Mutations in a nanobody modelled against a CENP-V/GFA domain-containing protein

The starting design is a 120-residue nanobody (VHH) that finds no reliable placement on its target, a CENP-V/GFA domain-containing protein from Hyphomicrobiales. All structures and outcomes here are predictions, and none has been tested by experiment.

Target sequence: MNGEKLHTGSCRCGLIGAEARADPILCSYCHCRDCRKQTGAPVMAFVGFREGDLAWLGQPQTWRSGGVERSFCGNCGSQIGYRDDQLPGEVYLSLGFMDAPENYPPTLHAFESRRLPFLHLDDDLPRYAGFSIGR

Starting nanobody: EVQLVESGGGLVQAGGSLRLSCAASGFTGGRYRNYWYRQAPGKEREWVAAIMDNGVINYADSVKGRFTISRDNSKNTVYLQMNSLKPEDTAVYYCNVLIITRGGEIYRYWGQGTQVTVSS

Predicted starting complex, target first:
């Protein structure tokens, strides 16, 4: 739809995009080991949506292990999304996939128990040893 | 209000060429990404080519080496030069712009499309 405000993301090459007209359900940091291994970064940030609120442009490739599905661009390697069987109906997009990432400040830390000790984030956000409350 | 108008579509024999134009108006400040998409009957809309806001240009594998996207900022016009056309390139071609305002708002605008038909 033309001219309506959107939440959008795109991979680095532009082949894969996603759009949502509803606000995210959660914006979070994730300190877990799997996110570090997947991204090569010391911490991950996610922008979560209900799956039904997303429309895709192009089709990401996926990789599945242990009840977790991660999606990425097969052309440029961009990390795109995360689904977890324990979080049905939710898709978590990488903050770096979002076209205006400054609009999605994290509101909590998940898996804080796994945070690298040299990583210092100066905030007063709630910090959870694993998933956030209610997950 | 941002408006995009495609032109240059038509009927062409396989192996031929067409140049599509996308004239834009109503832009304000911010960052821009320009795309061409296409949609064949009964198929989903697919990405063809992009100019990212940092100037990087990318193509879908199916058109690499045959299509060239370019932009003339003085005319606010984006082009798609299509060479060595194949019947599989038959589709409605849409130009698209994604505008990221200085306030962080994101808007996407689509043109109405232009038909390209490649006969064998």
């Amino acid at each position: 739809m033309n001219g309506e405000k959107l939440h959008t993301g795109s991979c680095r090459c532009g082949l894969i995009g996603a759009e949502a007209r509803a606000d995210p359900i959660l914006c979070s940091y994730c300190h877990c080991r799997d996110c570090r291994k997947q991204t090569g970064a010391p911490v991950m940030a996610f922008v979560g949506f209900r799956e039904g609120d997303l429309a895709w442009l192009g089709q990401p490739q996926t990789w599945r292990s242990g009840g977790v599905e991660r999606s990425f661009c097969g052309n440029c390697g961009s990390q795109i999304g995360y689904r977890d069987d324990q979080l049905p109906g939710e898709v978590y997009l990488s903050l770096g996939f979002m076209d205006a990432p400054e609009n999605y400040p994290p509101t909590l830390h998940a898996f804080e128990s796994r945070r690298l000790p040299f990583l210092h984030l100066d905030d007063d956000l709630p910090r959870y040893a694993g998933f956030s409350i209610g997950r | 209000e941002v408006q995009l108008v495609e032109s240059g579509g038509g009927l062409v024999q396989a192996g031929g060429s067409l140049r599509l134009s996308c004239a834009a108006s109503g832009f304000t400040g911010g960052r821009y990404r320009n795309y061409w998409y296409r949609q064949a009957p009964g198929k989903e809309r697919e990405w063809v080519a992009a100019i990212m806001d940092n100037g990087v240009i990318n193509y879908a594998d199916s058109v690499k080496g045959r299509f060239t996207i370019s932009r003339d900022n003085s005319k606010n016009t984006v082009y798609l030069q299509m060479n060595s056309l194949k019947p599989e390139d038959t589709a409605v071609y849409y130009c698209n712009v994604l505008i990221i305002t200085r306030g962080g708002e994101i808007y996407r605008y689509w043109g109405q499309g232009t038909q390209v038909t490649v006969s064998s």

Residues are numbered sequentially along each chain, not by an antibody scheme. Each design makes one nanobody mutation in the template, the best design so far, and is compared with that template.

1. R108->Y exchanges a positive CDR3 residue, as yet without defined contacts, for an aromatic one. The design underperforms in silico. Its placement is also uncertain, so contacts cannot explain the decline.

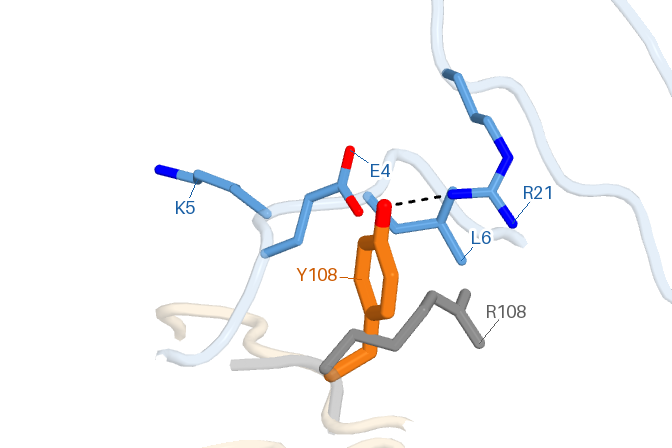
R108->Y near target E4, K5, L6 and R21, with the old binder laid onto the new pose (old side chain gray, new orange, target blue). Only one of the repeated predictions is pictured each time, with dashes for its possible hydrogen bonds; the text goes by what most predictions agree on, which may be fewer bonds.

2. L98->I moves the branch point of a CDR3 side chain that has no established partner. Computed performance is essentially unchanged. The pose remains unresolved, and leucine stays.

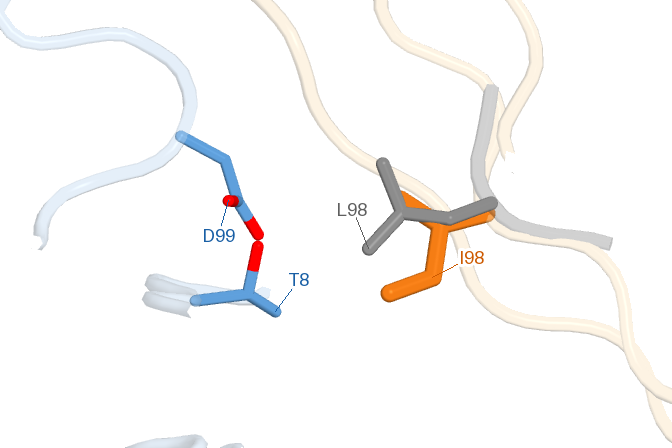
L98->I with target T8 and D99.

3. L98->R puts a long, charged side chain at the same unplaced position. This design underperforms the template in silico. No dependable pose emerges to show why.

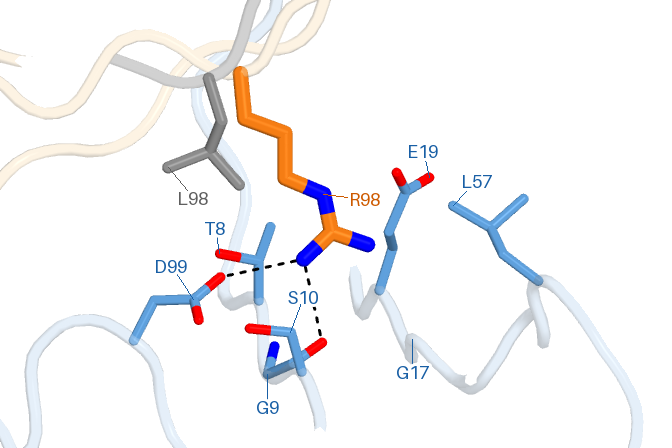
L98->R with target T8, S10, E19, L57 and D99.

4. R33->K keeps the positive charge of a CDR1 residue whose contacts are undefined. In silico, the design outperforms the start and becomes the template. The nanobody now settles on the target, with K33 forming a hydrogen bond to target S10 and a salt bridge to target D99. Lysine's compact amine may fit between them better than arginine's broad guanidinium.

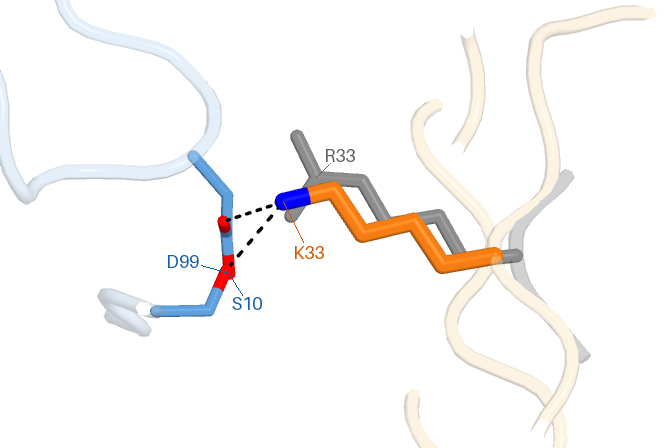
R33->K with target S10 and D99.

5. Y107->E replaces a CDR3 ring that lies against target G3, E4 and K5. The design underperforms in silico, and tyrosine is kept. The pose becomes uncertain, plausibly because glutamate lacks the flat surface that covers this N-terminal stretch and brings negative charge near target E4.

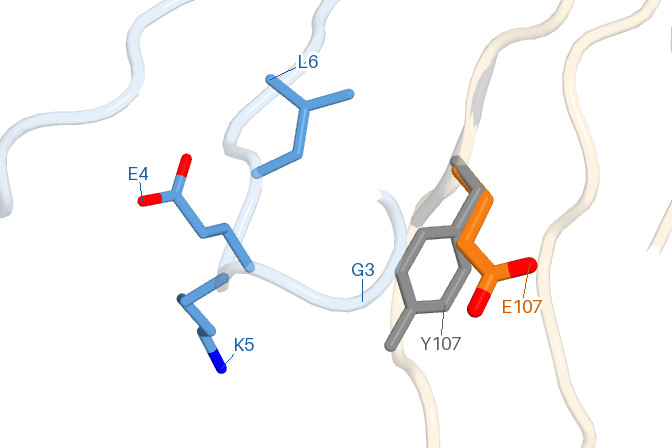
Y107->E with target G3, E4, K5 and L6.

6. R108->W alters a residue that, in the current template, forms a salt bridge with target E19 and rests against target L57. The result underperforms by a wide margin in silico. It has no reliable pose, probably because tryptophan adds bulk while losing the charge that pairs with E19.

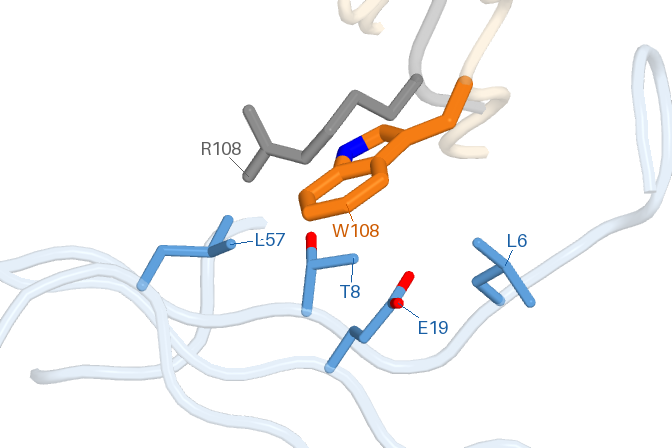
R108->W with target L6, T8, E19 and L57.

7. Y35->F removes the hydroxyl from a CDR1 ring in contact with target G14. The design outperforms the template in silico and replaces it. F35 only grazes G14, so added contact does not account for the gain. Shedding a polar group with no hydrogen bond to the target may help.

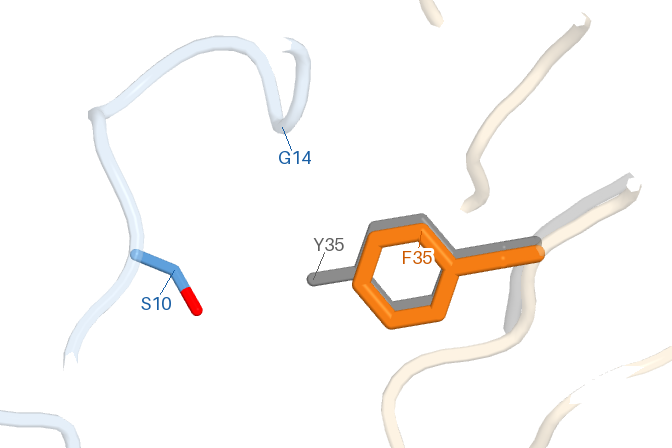
Y35->F with target S10 and G14.

8. R108->F places a plain aromatic ring where arginine pairs with target E19. In silico it underperforms severely. The nanobody loses its defined placement. All three aromatics tried here fall short of arginine, suggesting a need for charge that a ring cannot meet.

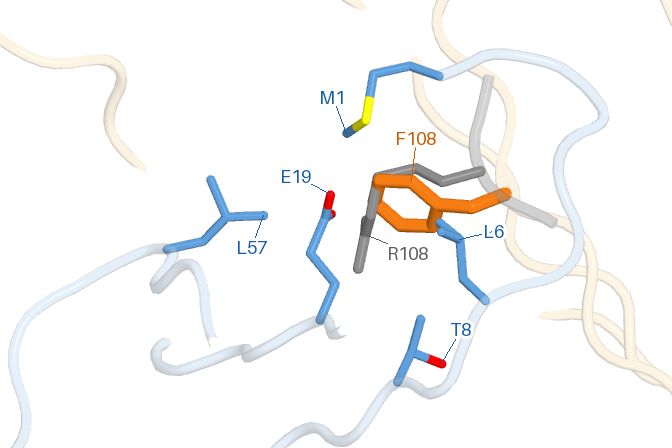
R108->F with target M1, L6, T8, E19 and L57.

9. K33->H shortens the side chain that links target S10 and D99. The design underperforms the template heavily in silico. H33 hydrogen-bonds to D99, but the salt bridge and the S10 bond are gone, and a new salt bridge from nanobody R31 to target E102 does not compensate. Histidine, mostly uncharged at neutral pH, probably lacks the charge and reach needed.

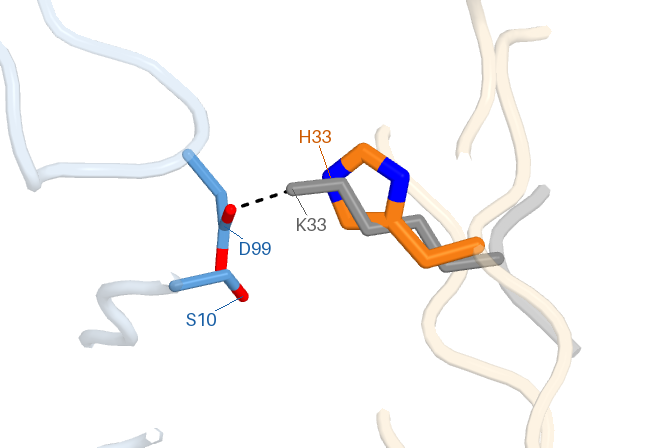
K33->H with target S10 and D99.

10. I106->V trims a CDR3 residue that touches target T8, D99 and A100 and makes a backbone-to-backbone hydrogen bond with target L6. This design outperforms in silico and is carried forward. V106 retains only the L6 bond and the T8 contact. Elsewhere, nanobody K33 loses its bond to target S10, while framework W47 gains contact with target C13 and a hydrogen bond to the G14 backbone. The smaller side chain may let the nanobody reseat.

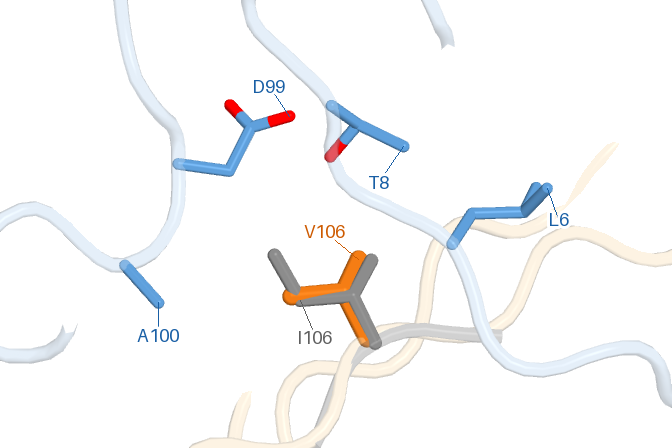
I106->V with target L6, T8, D99 and A100.

11. I100->R introduces charge at a CDR3 position that leans on target D99. The design underperforms in silico, so isoleucine remains. R100 hydrogen-bonds to the D99 backbone, touches target A100 and forms a salt bridge with target E102, but nanobody W47 loses its bond to target G14. The local gains may come at the expense of the fit elsewhere.

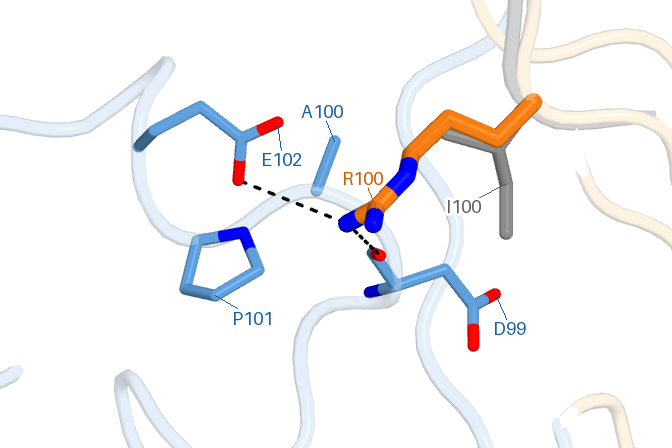
I100->R with target D99, A100, P101 and E102.

12. L98->V shortens a side chain that now sits against target T8 and D99. The design is level with the template in silico and is not adopted. V98 only brushes both residues, while nanobody K33 packs closer to D99, perhaps offsetting the loss.

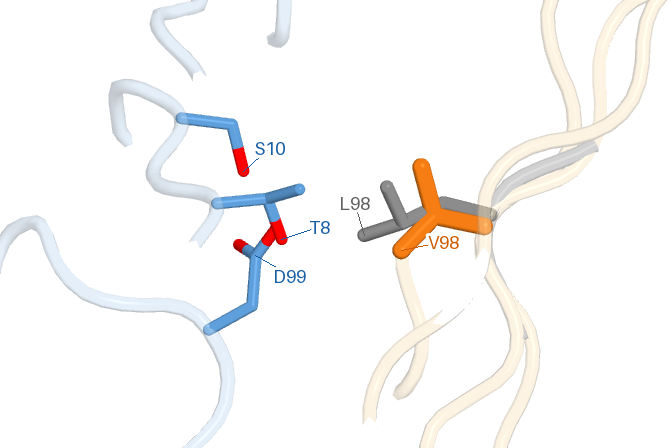
L98->V with target T8, S10 and D99.

13. G104->L adds a side chain to a CDR3 glycine whose backbone hydrogen-bonds to target N103. Outperforming in silico, the design becomes the new template. L104 keeps that bond and lies against target E102 in a short helix. Covering the nonpolar part of the glutamate side chain is a likely benefit.

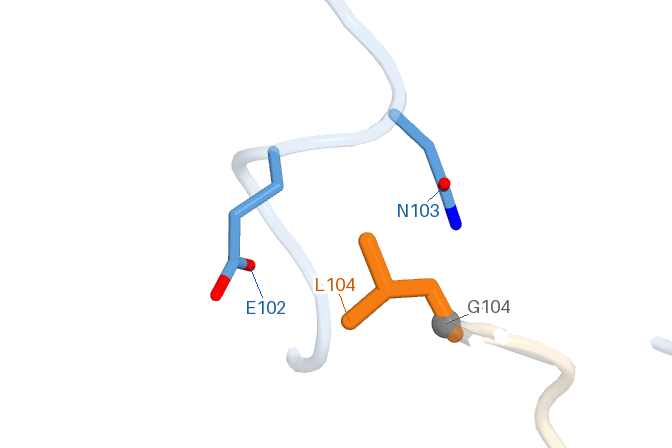
G104->L with target E102 and N103.

14. L104->P substitutes a rigid ring for the leucine that contacts target E102 and bonds through its backbone to target N103. It underperforms in silico, and leucine is retained. P104 preserves the bond and touches target A100, E102 and N103, yet nanobody W47 loses contact with target C13. Proline may constrain the loop enough to shift the whole nanobody.

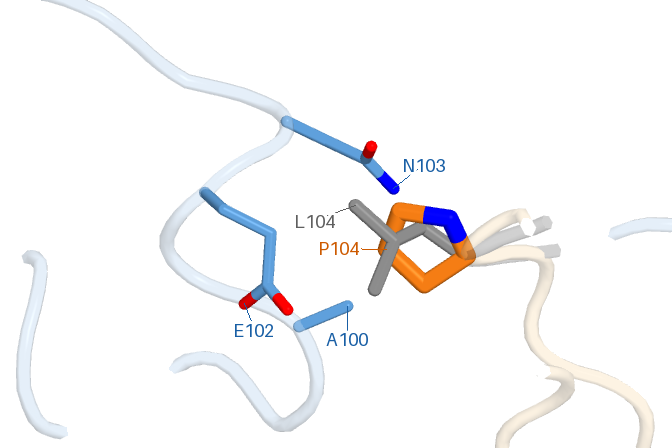
L104->P with target A100, E102 and N103.

15. V106->F enlarges the residue that touches target T8 and pairs its backbone with target L6. The design underperforms sharply in silico. No trustworthy pose remains. With valine ahead of both isoleucine and phenylalanine, space beside this backbone pairing appears limited.

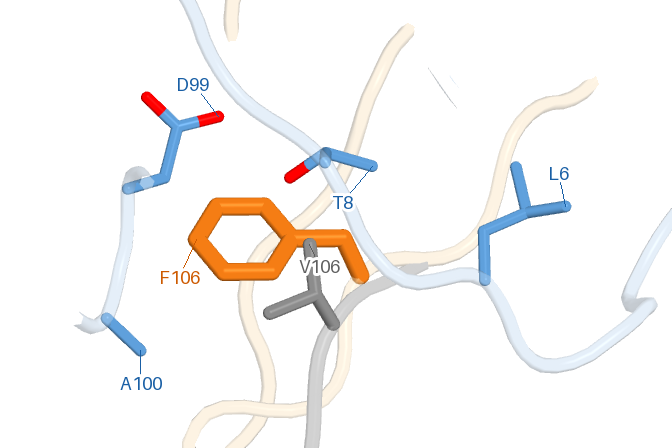
V106->F with target L6, T8, D99 and A100.

16. E105->D shortens an acidic CDR3 residue that rests against target K5. Performance in silico is about the same, so glutamate stays. D105 keeps the contact and adds a salt bridge with K5, which may be worth little if water competes for both charges.

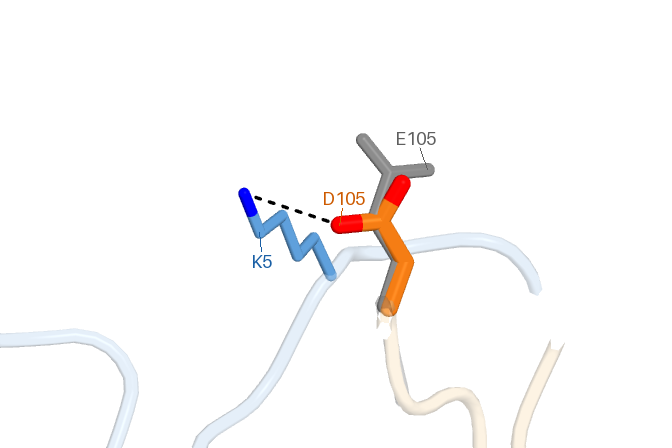
E105->D with target K5.

17. R31->K changes a CDR1 residue that only skims target D99 and E102. The mutation is roughly neutral in silico and is not kept. K31 has no persistent target contact, consistent with a peripheral position.

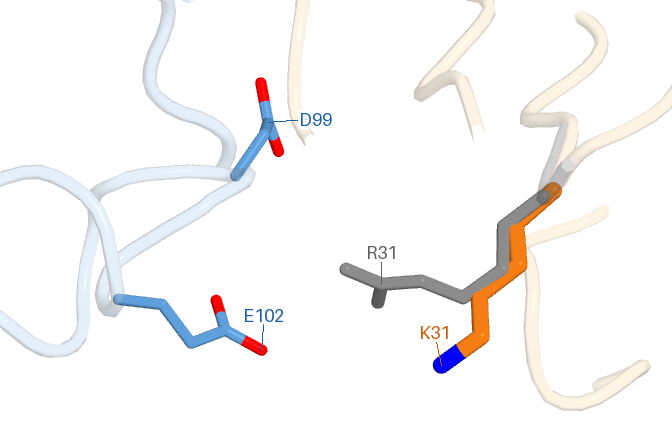
R31->K with target D99 and E102.

The best design overall is design 13, which combines R33->K, Y35->F, G104->L and I106->V. It outperforms the start by a large margin in silico and has a confidently predicted interface.

Final nanobody: EVQLVESGGGLVQAGGSLRLSCAASGFTGGRYKNFWYRQAPGKEREWVAAIMDNGVINYADSVKGRFTISRDNSKNTVYLQMNSLKPEDTAVYYCNVLIITRGLEVYRYWGQGTQVTVSS

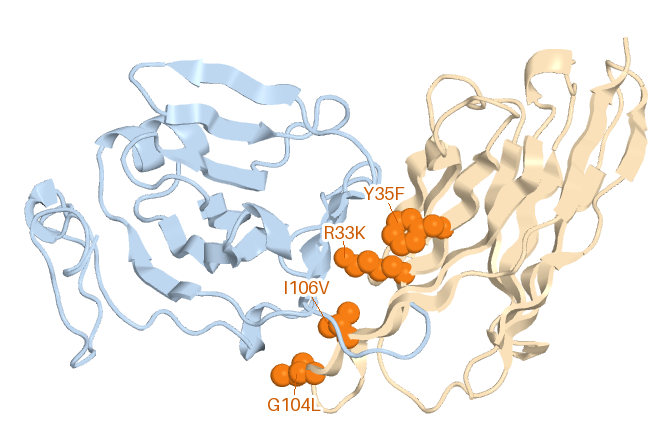
The final complex, with the target pale blue, the nanobody pale orange and side chains that differ from the start as orange spheres.

The predictions favor a binder that lays CDR3 along the target's N-terminal segment. Nanobody V106 pairs its backbone with target L6, E105 contacts target K5, Y107 covers target G3 to K5, and Y109 meets target N2 and G3. Framework W110 bonds through its backbone to target N2 and touches target L57. A second patch, target C13 to L15, is met by nanobody F35, W47, M52 and N58. Of these, only position 35 is varied, and it prefers phenylalanine to tyrosine.

Two positive side chains appear central to predicted binding: lysine at nanobody position 33 for target D99, and arginine at 108 for target E19. Around them, the models favor a small valine at 106 against target T8, leucine at 104 against target E102, isoleucine at 100 against target D99, and an aliphatic residue at 98. The conservative swaps at 31 and 105 make little difference.

The predictions disfavor aromatics at nanobody positions 106 and 108, histidine or arginine at 33, glutamate at 107, proline at 104, and arginine at 98 or 100. An extra salt bridge or broader local contact does not by itself improve a design, and the favored mutations are those that keep or improve the modelled fit across the whole site.